The surface of ThiS covered by the binder, a nanobody, ran across neighbouring strands, from a loop and short helix on one side to the C-terminal tail on the other. It was largely aliphatic, with charged residues at its margins. ThiS is a sulfur carrier protein, here from Pseudomonadota. All structures and binding effects described below were predicted by computation, and none was measured in the laboratory.

Target sequence: MRNTAETAAGHIRVNGEERPVDGPLTVADLVAALDMTQRRIAVEINGRIVARSGFAHSVIVPGDRVEIVVAVGGG

Starting binder sequence: EVQLQASGGGLVQAGGSLRLSCAASGSIFKIHSMAWYRQSPGKERELVAKSDDEGNTYADSVKGRFTISNDAAKNTVDLQMNSLKPEDTAVYYCNALVDVPLDGEETLIRVWGQGTQVTVSS

Folding the sequences together gives this model.
């Protein structure tokens, strides 16, 4: 049995709330898991802005703090 | 780059009034919301008032005493604070959710201003 899942496992914080993770995931993965793929959102990892074009390539690791803010919206 | 500049803080007696103002500057495509938060020592930052396309939202502790208003032509948001109480003493921060050009892409970001101290004496 591989030991890597236990060493990579942990939690991230999303909007101040703990979320267990099995290891690194992309912003795109998290956004999909939260059912926000079709929403206009602002994303920060540890205070650093992630543009939507970077969602598929930006990696979130255990211990990271993620903020997701939804634009409500006119129109 | 976008900057928020807050002003209007100060010292005031209980029962008095203050008006805070926050101006957004920089390359902004659209402002989706502007808000005021406050933080007292030893406490977590809390939302005070927010203005967006769906209207204005207020914390229960300030309803009827505070009024948020925006001026889209000036990219400003004001907070009129009436009937001030010592418990309103805090550092007040403005915040905005904006679309900006970033690396050739329209990107939604959240921006914080520097705080302005409000002190209400008895």
């Amino acid at each position: 049995m591989r030991n890597t899942a236990e060493t990579a496992a942990g939690h991230i914080r999303v909007n101040g709330e703990e979320r267990p993770v099995d290891g690194p995931l992309t912003v795109a993965d998290l956004v999909a898991a939260l059912d926000m793929t079709q929403r206009r959102i602002a994303v920060e990892i540890n205070g650093r802005i992630v543009a939507r074009s970077g969602f598929a390539h930006s990696v979130i690791v255990p211990g990271d703090r993620v903020e997701i803010v939804v634009a409500v919206g006119g129109g | 780059e976008v900057q928020l500049q807050a002003s209007g803080g100060g010292l005031v007696q209980a029962g008095g009034s203050l008006r805070l103002s926050c101006a957004a500057s920089g390359s902004i495509f659209k402002i989706h919301s502007m808000a005021w938060y406050r933080q007292s020592p030893g406490k977590e930052r809390e939302l005070v008032a927010k203005s967006d396309d769906e209207g204005n939202t207020y914390a229960d502790s300030v309803k009827g005493r505070f009024t948020i208003s925006n001026d889209a032509a000036k990219n400003t948001v004001d907070l009129q604070m009436n009937s001030l109480k010592p418990e309103d003493t805090a550092v007040y921060y403005c915040n905005a959710l904006v679309d900006v050009p970033l690396d050739g892409e329209e990107t939604l970001i959240r921006v914080w201003g520097q705080g302005t101290q409000v002190t209400v004496s008895s």

Residues were numbered sequentially along each chain, without an antibody scheme. The binder's CDR3 supplied most of the starting contacts, while CDR1 and CDR2 met the target's tail. Each variant was made from the working design, the best binder found up to that point.

The first variant combined Asp53→Ser in CDR2 with Glu105→Thr in CDR3. Asp53 had grazed target Gly73 and Gly74, while Glu105 had hydrogen-bonded to target Ser53 and the Arg52 backbone. Predicted affinity decreased sharply relative to the working design. No reliable pose emerged, and the loss could not be assigned to either replacement.

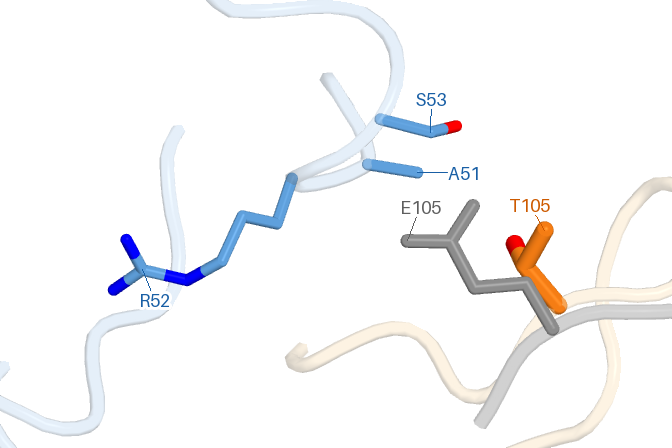
Glu105→Thr, overlaid on the earlier pose near target Ala51, Arg52 and Ser53, with the old side chain gray, the new one orange and target residues blue. In every panel, a dashed line is a polar contact in that particular model; the description keeps to bonds found in a majority of the models.

Asp99→Glu, Glu105→Gly and Thr107→Glu altered CDR3 residues that had, respectively, formed a salt bridge with target Arg40, hydrogen-bonded to the target's helix and rested against its Ala51. Placed in the working design, they shifted predicted binding unfavorably. Glu99 kept the bridge and Glu107 took up hydrogen bonds to the helix, but Gly105 made no steady contact and binder Glu106 lost its bridge to Arg40. These losses may have outweighed the gains.

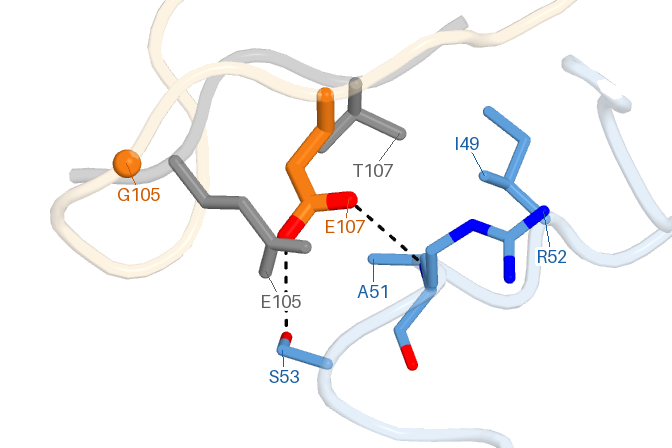
Thr107→Glu and Glu105→Gly beside target Ile49, Ala51, Arg52 and Ser53.

Asp52→Ala shortened a CDR2 residue lying against target Val72. What it produced was weaker predicted binding. The binder adopted a different pose in which Ala52 had no steady partner, suggesting that the aspartate helped to position this version of the binder.

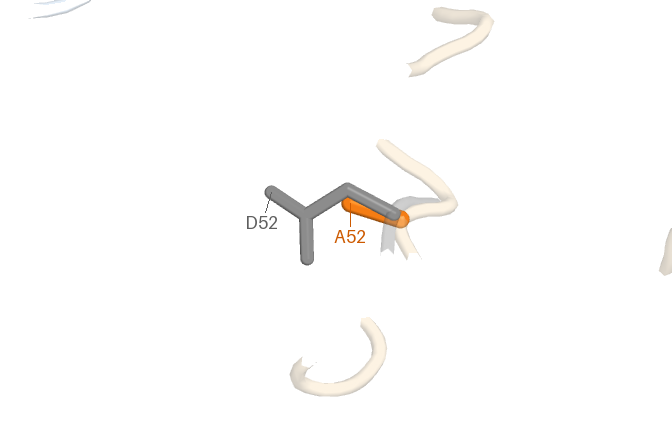
Asp52→Ala, with the old binder overlaid on the new pose.

Leu108→Phe enlarged a CDR3 side chain nestled among target Arg40, Ile41, Ala42 and Ala71. As a result, predicted affinity fell steeply. The complex could not be modelled with confidence, plausibly because the rigid ring did not fit a site that accommodated leucine.

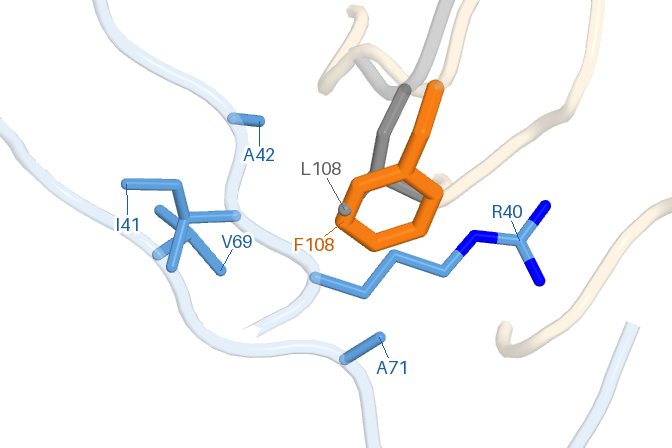
Leu108→Phe among target Arg40, Ile41, Ala42, Val69 and Ala71.

The next variant carried His32→Leu in CDR1, with Thr107→Tyr and Arg110→His in CDR3. His32 had touched target Ala71 and Thr107 target Ala51, while Arg110 had paired with target Glu44 and lain against Val69. Computed affinity dropped far below that of the working design. No dependable pose was found, so loss of the salt bridge remained only one possible cause.

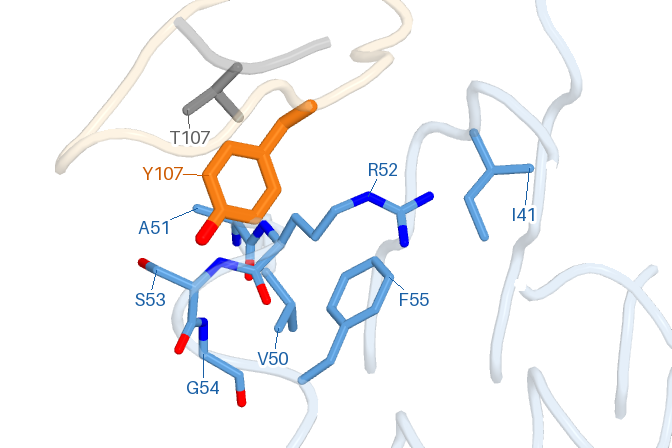
Thr107→Tyr, overlaid on the earlier pose near target Ile41 and Val50 through Phe55.

His32→Asn, Asp99→Tyr and Arg110→Tyr replaced the binder's partners for target Ala71, Arg40 and Glu44. Introduced together, they shifted predicted binding very unfavorably. The binder could not be placed reliably, perhaps because neutral tyrosines could not sustain the salt bridges.

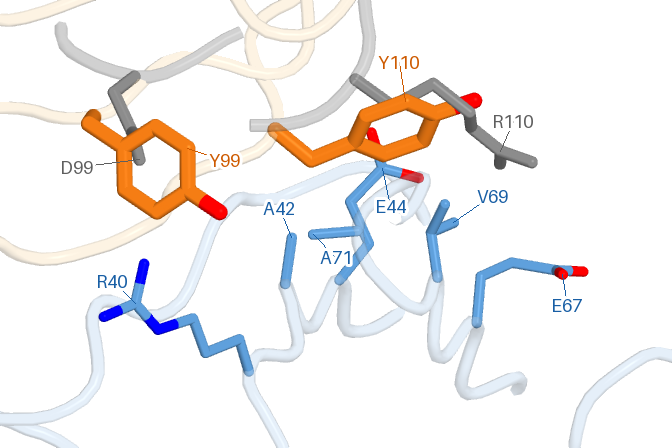
Arg110→Tyr and Asp99→Tyr with target Arg40, Ala42, Glu44, Glu67, Val69 and Ala71.

Pro101→Glu changed a CDR3 residue with no lasting target contact. What it produced was tighter predicted binding, and it entered the working design. Glu101 made no steady contact either, so the contacts did not explain the gain, although releasing proline's backbone constraint may have helped the loop settle.

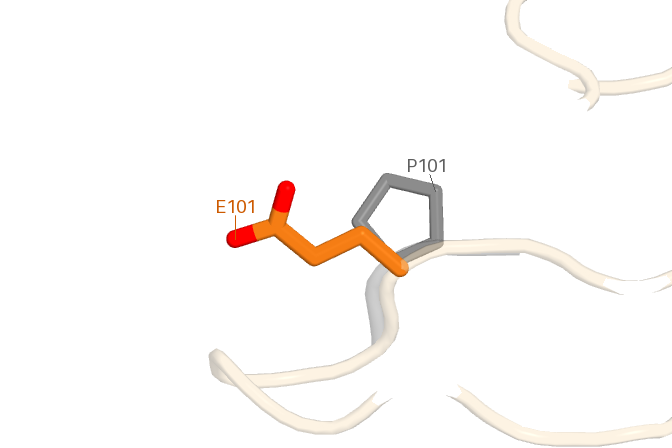
Pro101→Glu, with no target residue near enough to be drawn.

Asp52→Ala was then paired with Asp99→Tyr. Asp52 now only brushed target Val72, while Asp99 still bridged to target Arg40. As a result of the pair, predicted affinity decreased greatly. Without a trustworthy pose, the cause remained unresolved.

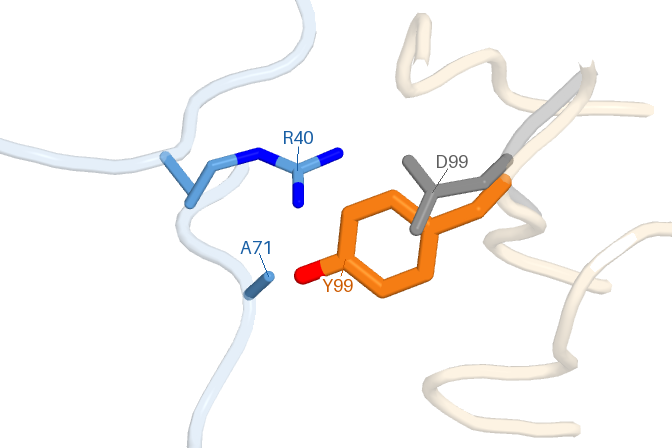
Asp99→Tyr, overlaid on the earlier pose near target Arg40 and Ala71.

Glu54→Leu and Glu105→Ala replaced a CDR2 residue touching target Val72 and the hydrogen-bonding partner of target Ser53. Modelled affinity was much lower than in the working design. Leu54 still met Val72, but Ala105 lost hold of the helix, which pointed to the missing polar side chain as a likely contributor.

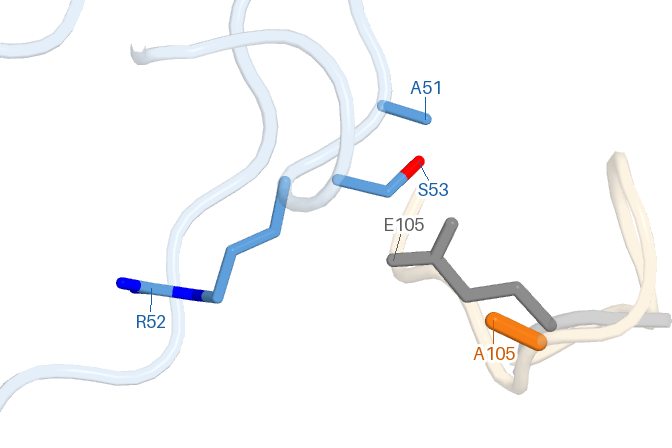
Glu105→Ala beside target Ala51, Arg52 and Ser53.

His32→Asp and Glu105→Ser altered the residues contacting target Ala71 and Ser53, respectively. Placed in the working design, they shifted predicted binding favorably, and both were retained. Asp32 kept the Ala71 contact and added a salt bridge to target Arg40, while Ser105 still hydrogen-bonded to the Ser53 backbone. Binder Leu102 and Asp103 now reached target Ala51, and the Asp103 backbone bonded to Ser53. The new charge pair, a closer approach allowed by the small serine, or both could have been responsible.

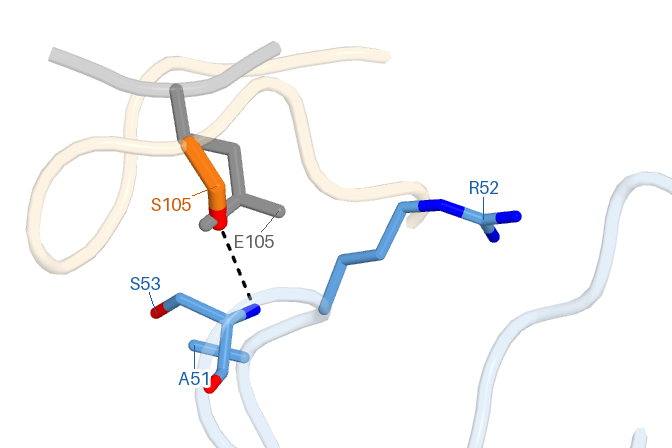
Glu105→Ser beside target Ala51, Arg52 and Ser53.

Ile109→Ala trimmed a CDR3 side chain resting on target Ile49. It produced essentially unaltered predicted binding, and the working design stayed as it was. Alanine still touched Ile49, and binder Ser105 gained hydrogen bonds to the helix, so the larger side chain appeared dispensable.

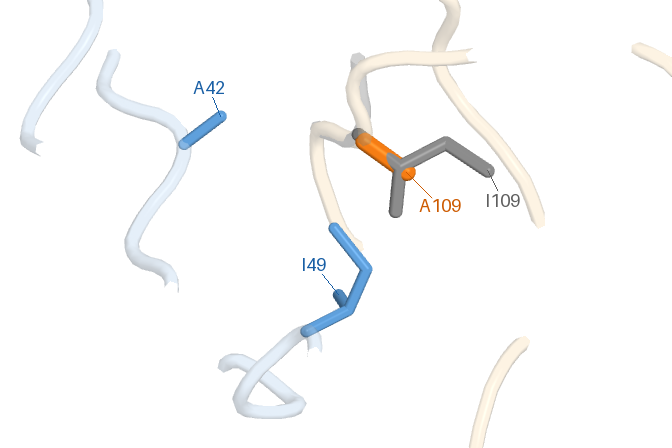
Ile109→Ala near target Ala42 and Ile49.

Asp52→Ala, Asp99→Tyr and Ile109→Ala were next combined, at positions contacting target Val72, Arg40 and Ile49. As a result, predicted affinity increased, and all three were carried forward. The alanines preserved their contacts, whereas Tyr99 only skimmed target Arg40 and Ala71. Binder Asp32 gave up Arg40 to lie against Val72 and bond to the target's Gly73 backbone, and binder Ser33 also reached Val72. A closer hold on the tail may have repaid the lost salt bridges. None of these replacements had helped earlier, so their value seemed to depend on one another or on the acquired Asp32 and Ser105.

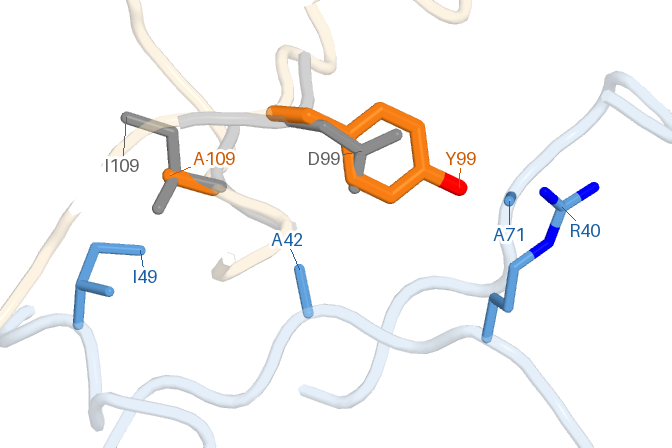
Ile109→Ala and Asp99→Tyr with target Arg40, Ala42, Ile49 and Ala71.

Asp32→Val replaced a residue that touched target Ala71 and Val72 and hydrogen-bonded to the backbone of Val72 and Gly73. Predicted affinity decreased steeply relative to the working design. No reliable pose remained, probably because valine's side chain could not accept hydrogen bonds from the tail.

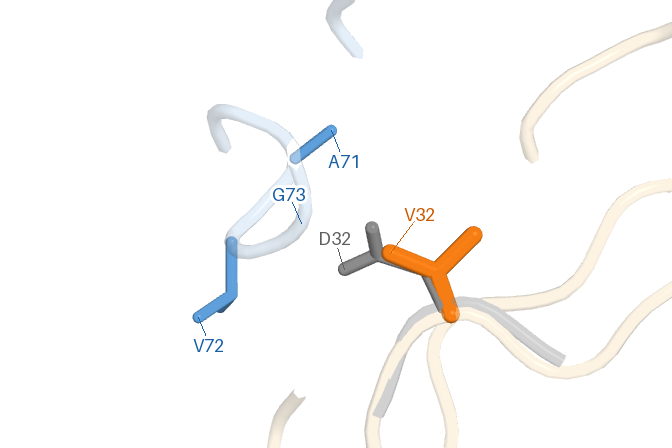
Asp32→Val, overlaid on the earlier pose near target Ala71, Val72 and Gly73.

Lys50→Arg and Arg110→Leu changed a CDR2 residue against target Val72 and the salt-bridge partner of target Glu44. In the working design, they shifted computed binding strongly for the worse. Arg50 made only glancing contact, and Leu110 lay against target Ala42, Glu44 and Val69, while binder Ser33 and Leu102 lost contacts. Covering a carboxylate without balancing its charge was probably costly, though the effect was not isolated.

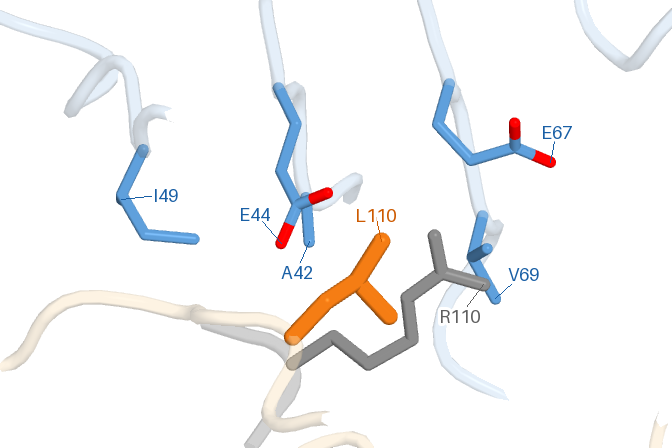
Arg110→Leu among target Ala42, Glu44, Ile49, Glu67 and Val69.

Lys50→Val, Leu97→Gly and Glu106→Pro replaced residues touching target Val72, Val69 and, marginally, Arg52. What they produced was far weaker predicted binding. No pose could be trusted, but glycine may have left a cavity over Val69 and proline may have distorted CDR3.

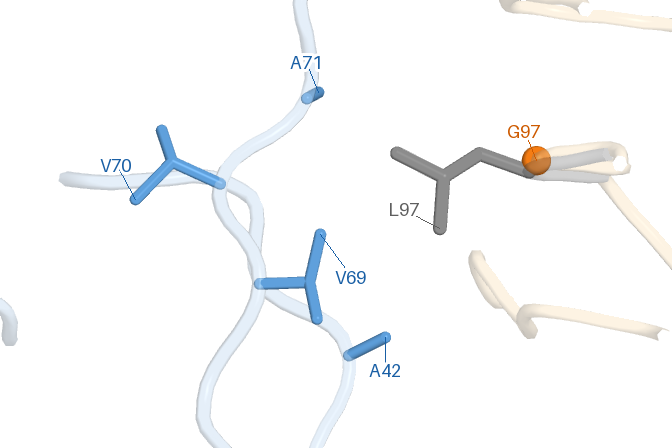
Leu97→Gly, overlaid on the earlier pose near target Ala42, Val69, Val70 and Ala71.

Phe29→Leu in CDR1 accompanied Tyr99→Asp and Ser105→Thr. Phe29 had no steady partner, Tyr99 had grazed target Arg40 and Ala71, and Ser105 had hydrogen-bonded to target Arg52 and Ser53. As a result of these replacements, predicted affinity decreased. Leu29 remained unengaged, and Thr105 hydrogen-bonded only to the Ser53 backbone. Binder Asp99 and Asp32 bridged to Arg40, but Asp32, Ser33 and Ala52 no longer lay against target Val72, suggesting that the charge pairs were a poor exchange for contact with the tail and helix.

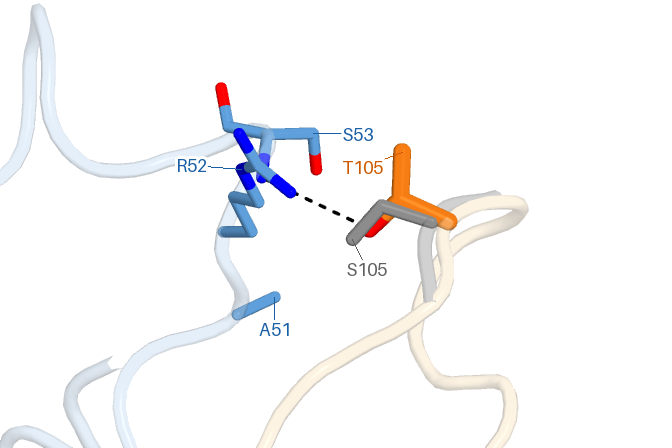
Ser105→Thr beside target Ala51, Arg52 and Ser53.

Asp32→His, Tyr99→Asp and Ser105→Glu put the starting residues at positions that held the target's tail, brushed its Arg40 and bonded to its helix. Expected affinity fell far below that of the working design. Asp99 bridged to Arg40 and Glu105 bonded to target Ser53, but His32 scarcely reached the target, and binder Ser33, Ala52 and Leu102 lost contacts. The longer side chains at 32 and 105 may have held the loops away.

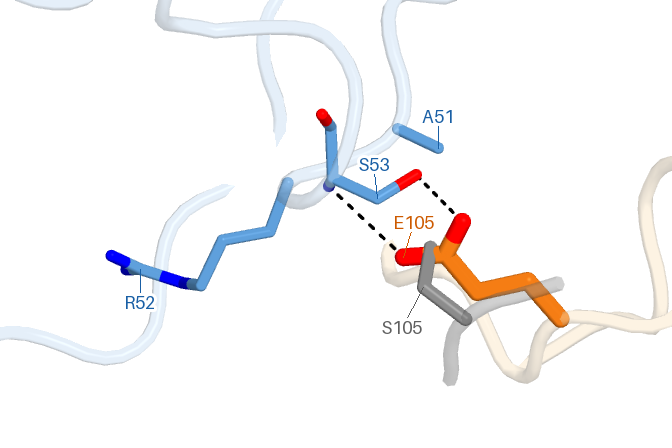
Ser105→Glu beside target Ala51, Arg52 and Ser53.

Thr107→Gly and Arg110→Ile replaced a residue engaging target Ala51 and the Arg52 backbone, and another engaging target Glu44 and Val69. Placed in the working design, they shifted predicted binding very unfavorably. The pose moved, with Gly107 just reaching target Ile49 and Ile110 lying across target Ala42, Glu44, Glu67 and Val69. New contacts apparently did not make up for the missing Arg110 salt bridge and the looser hold on the target's tail and Ala51.

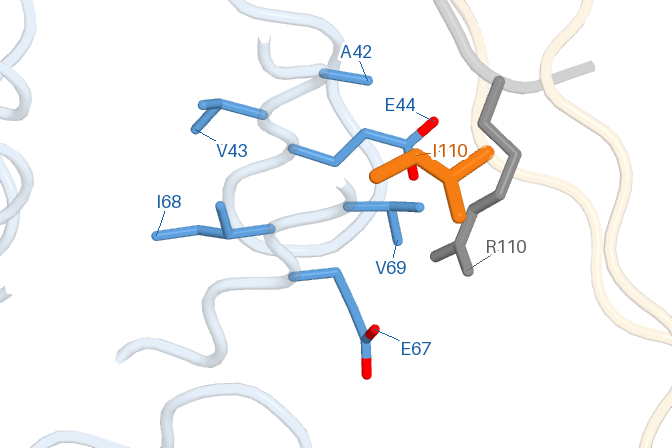
Arg110→Ile among target Ala42, Glu44, Glu67 and Val69.

The best design overall therefore carried His32→Asp, Asp52→Ala, Asp99→Tyr, Pro101→Glu, Glu105→Ser and Ile109→Ala. It was predicted to bind far better than the starting nanobody, with a confidently modelled interface.

Final binder sequence: EVQLQASGGGLVQAGGSLRLSCAASGSIFKIDSMAWYRQSPGKERELVAKSADEGNTYADSVKGRFTISNDAAKNTVDLQMNSLKPEDTAVYYCNALVYVELDGSETLARVWGQGTQVTVSS

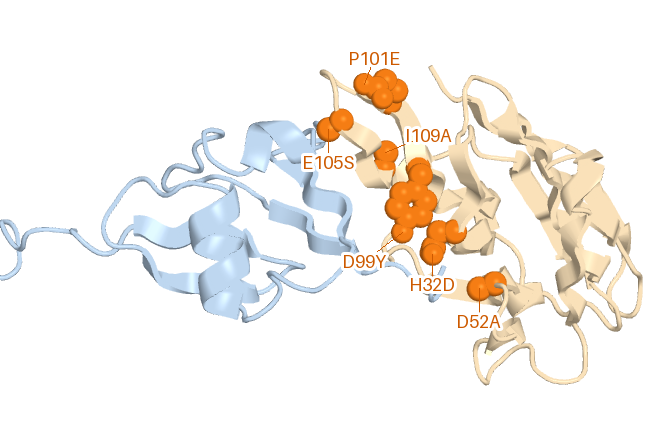
The final complex, with the target pale blue, the binder pale orange and side chains differing from the start as orange spheres.

Taken together, the predictions favored a binder that held the target's strands, tail and helix at once. Over the strands, they favored aliphatic Leu97 and Leu108, with positively charged Arg110 opposite target Glu44. Every variant lacking that arginine fared far worse, although each carried other replacements. At the tail, they favored a hydrogen-bond acceptor, Asp32, with binder Ser33, Lys50, Ala52 and Glu54 gathered around target Val72. At the helix, they favored small, polar Ser105 and Thr107, supported by binder Leu102 and Asp103. Glutamate was preferred to proline at binder position 101, whereas Ala52, Tyr99 and Ala109 helped only as a set. The changes to avoid were an aromatic ring at 108, a hydrophobic side chain at 32 or 110, loss of hydrogen bonding at 105, and salt bridges to target Arg40 gained at the expense of the tail.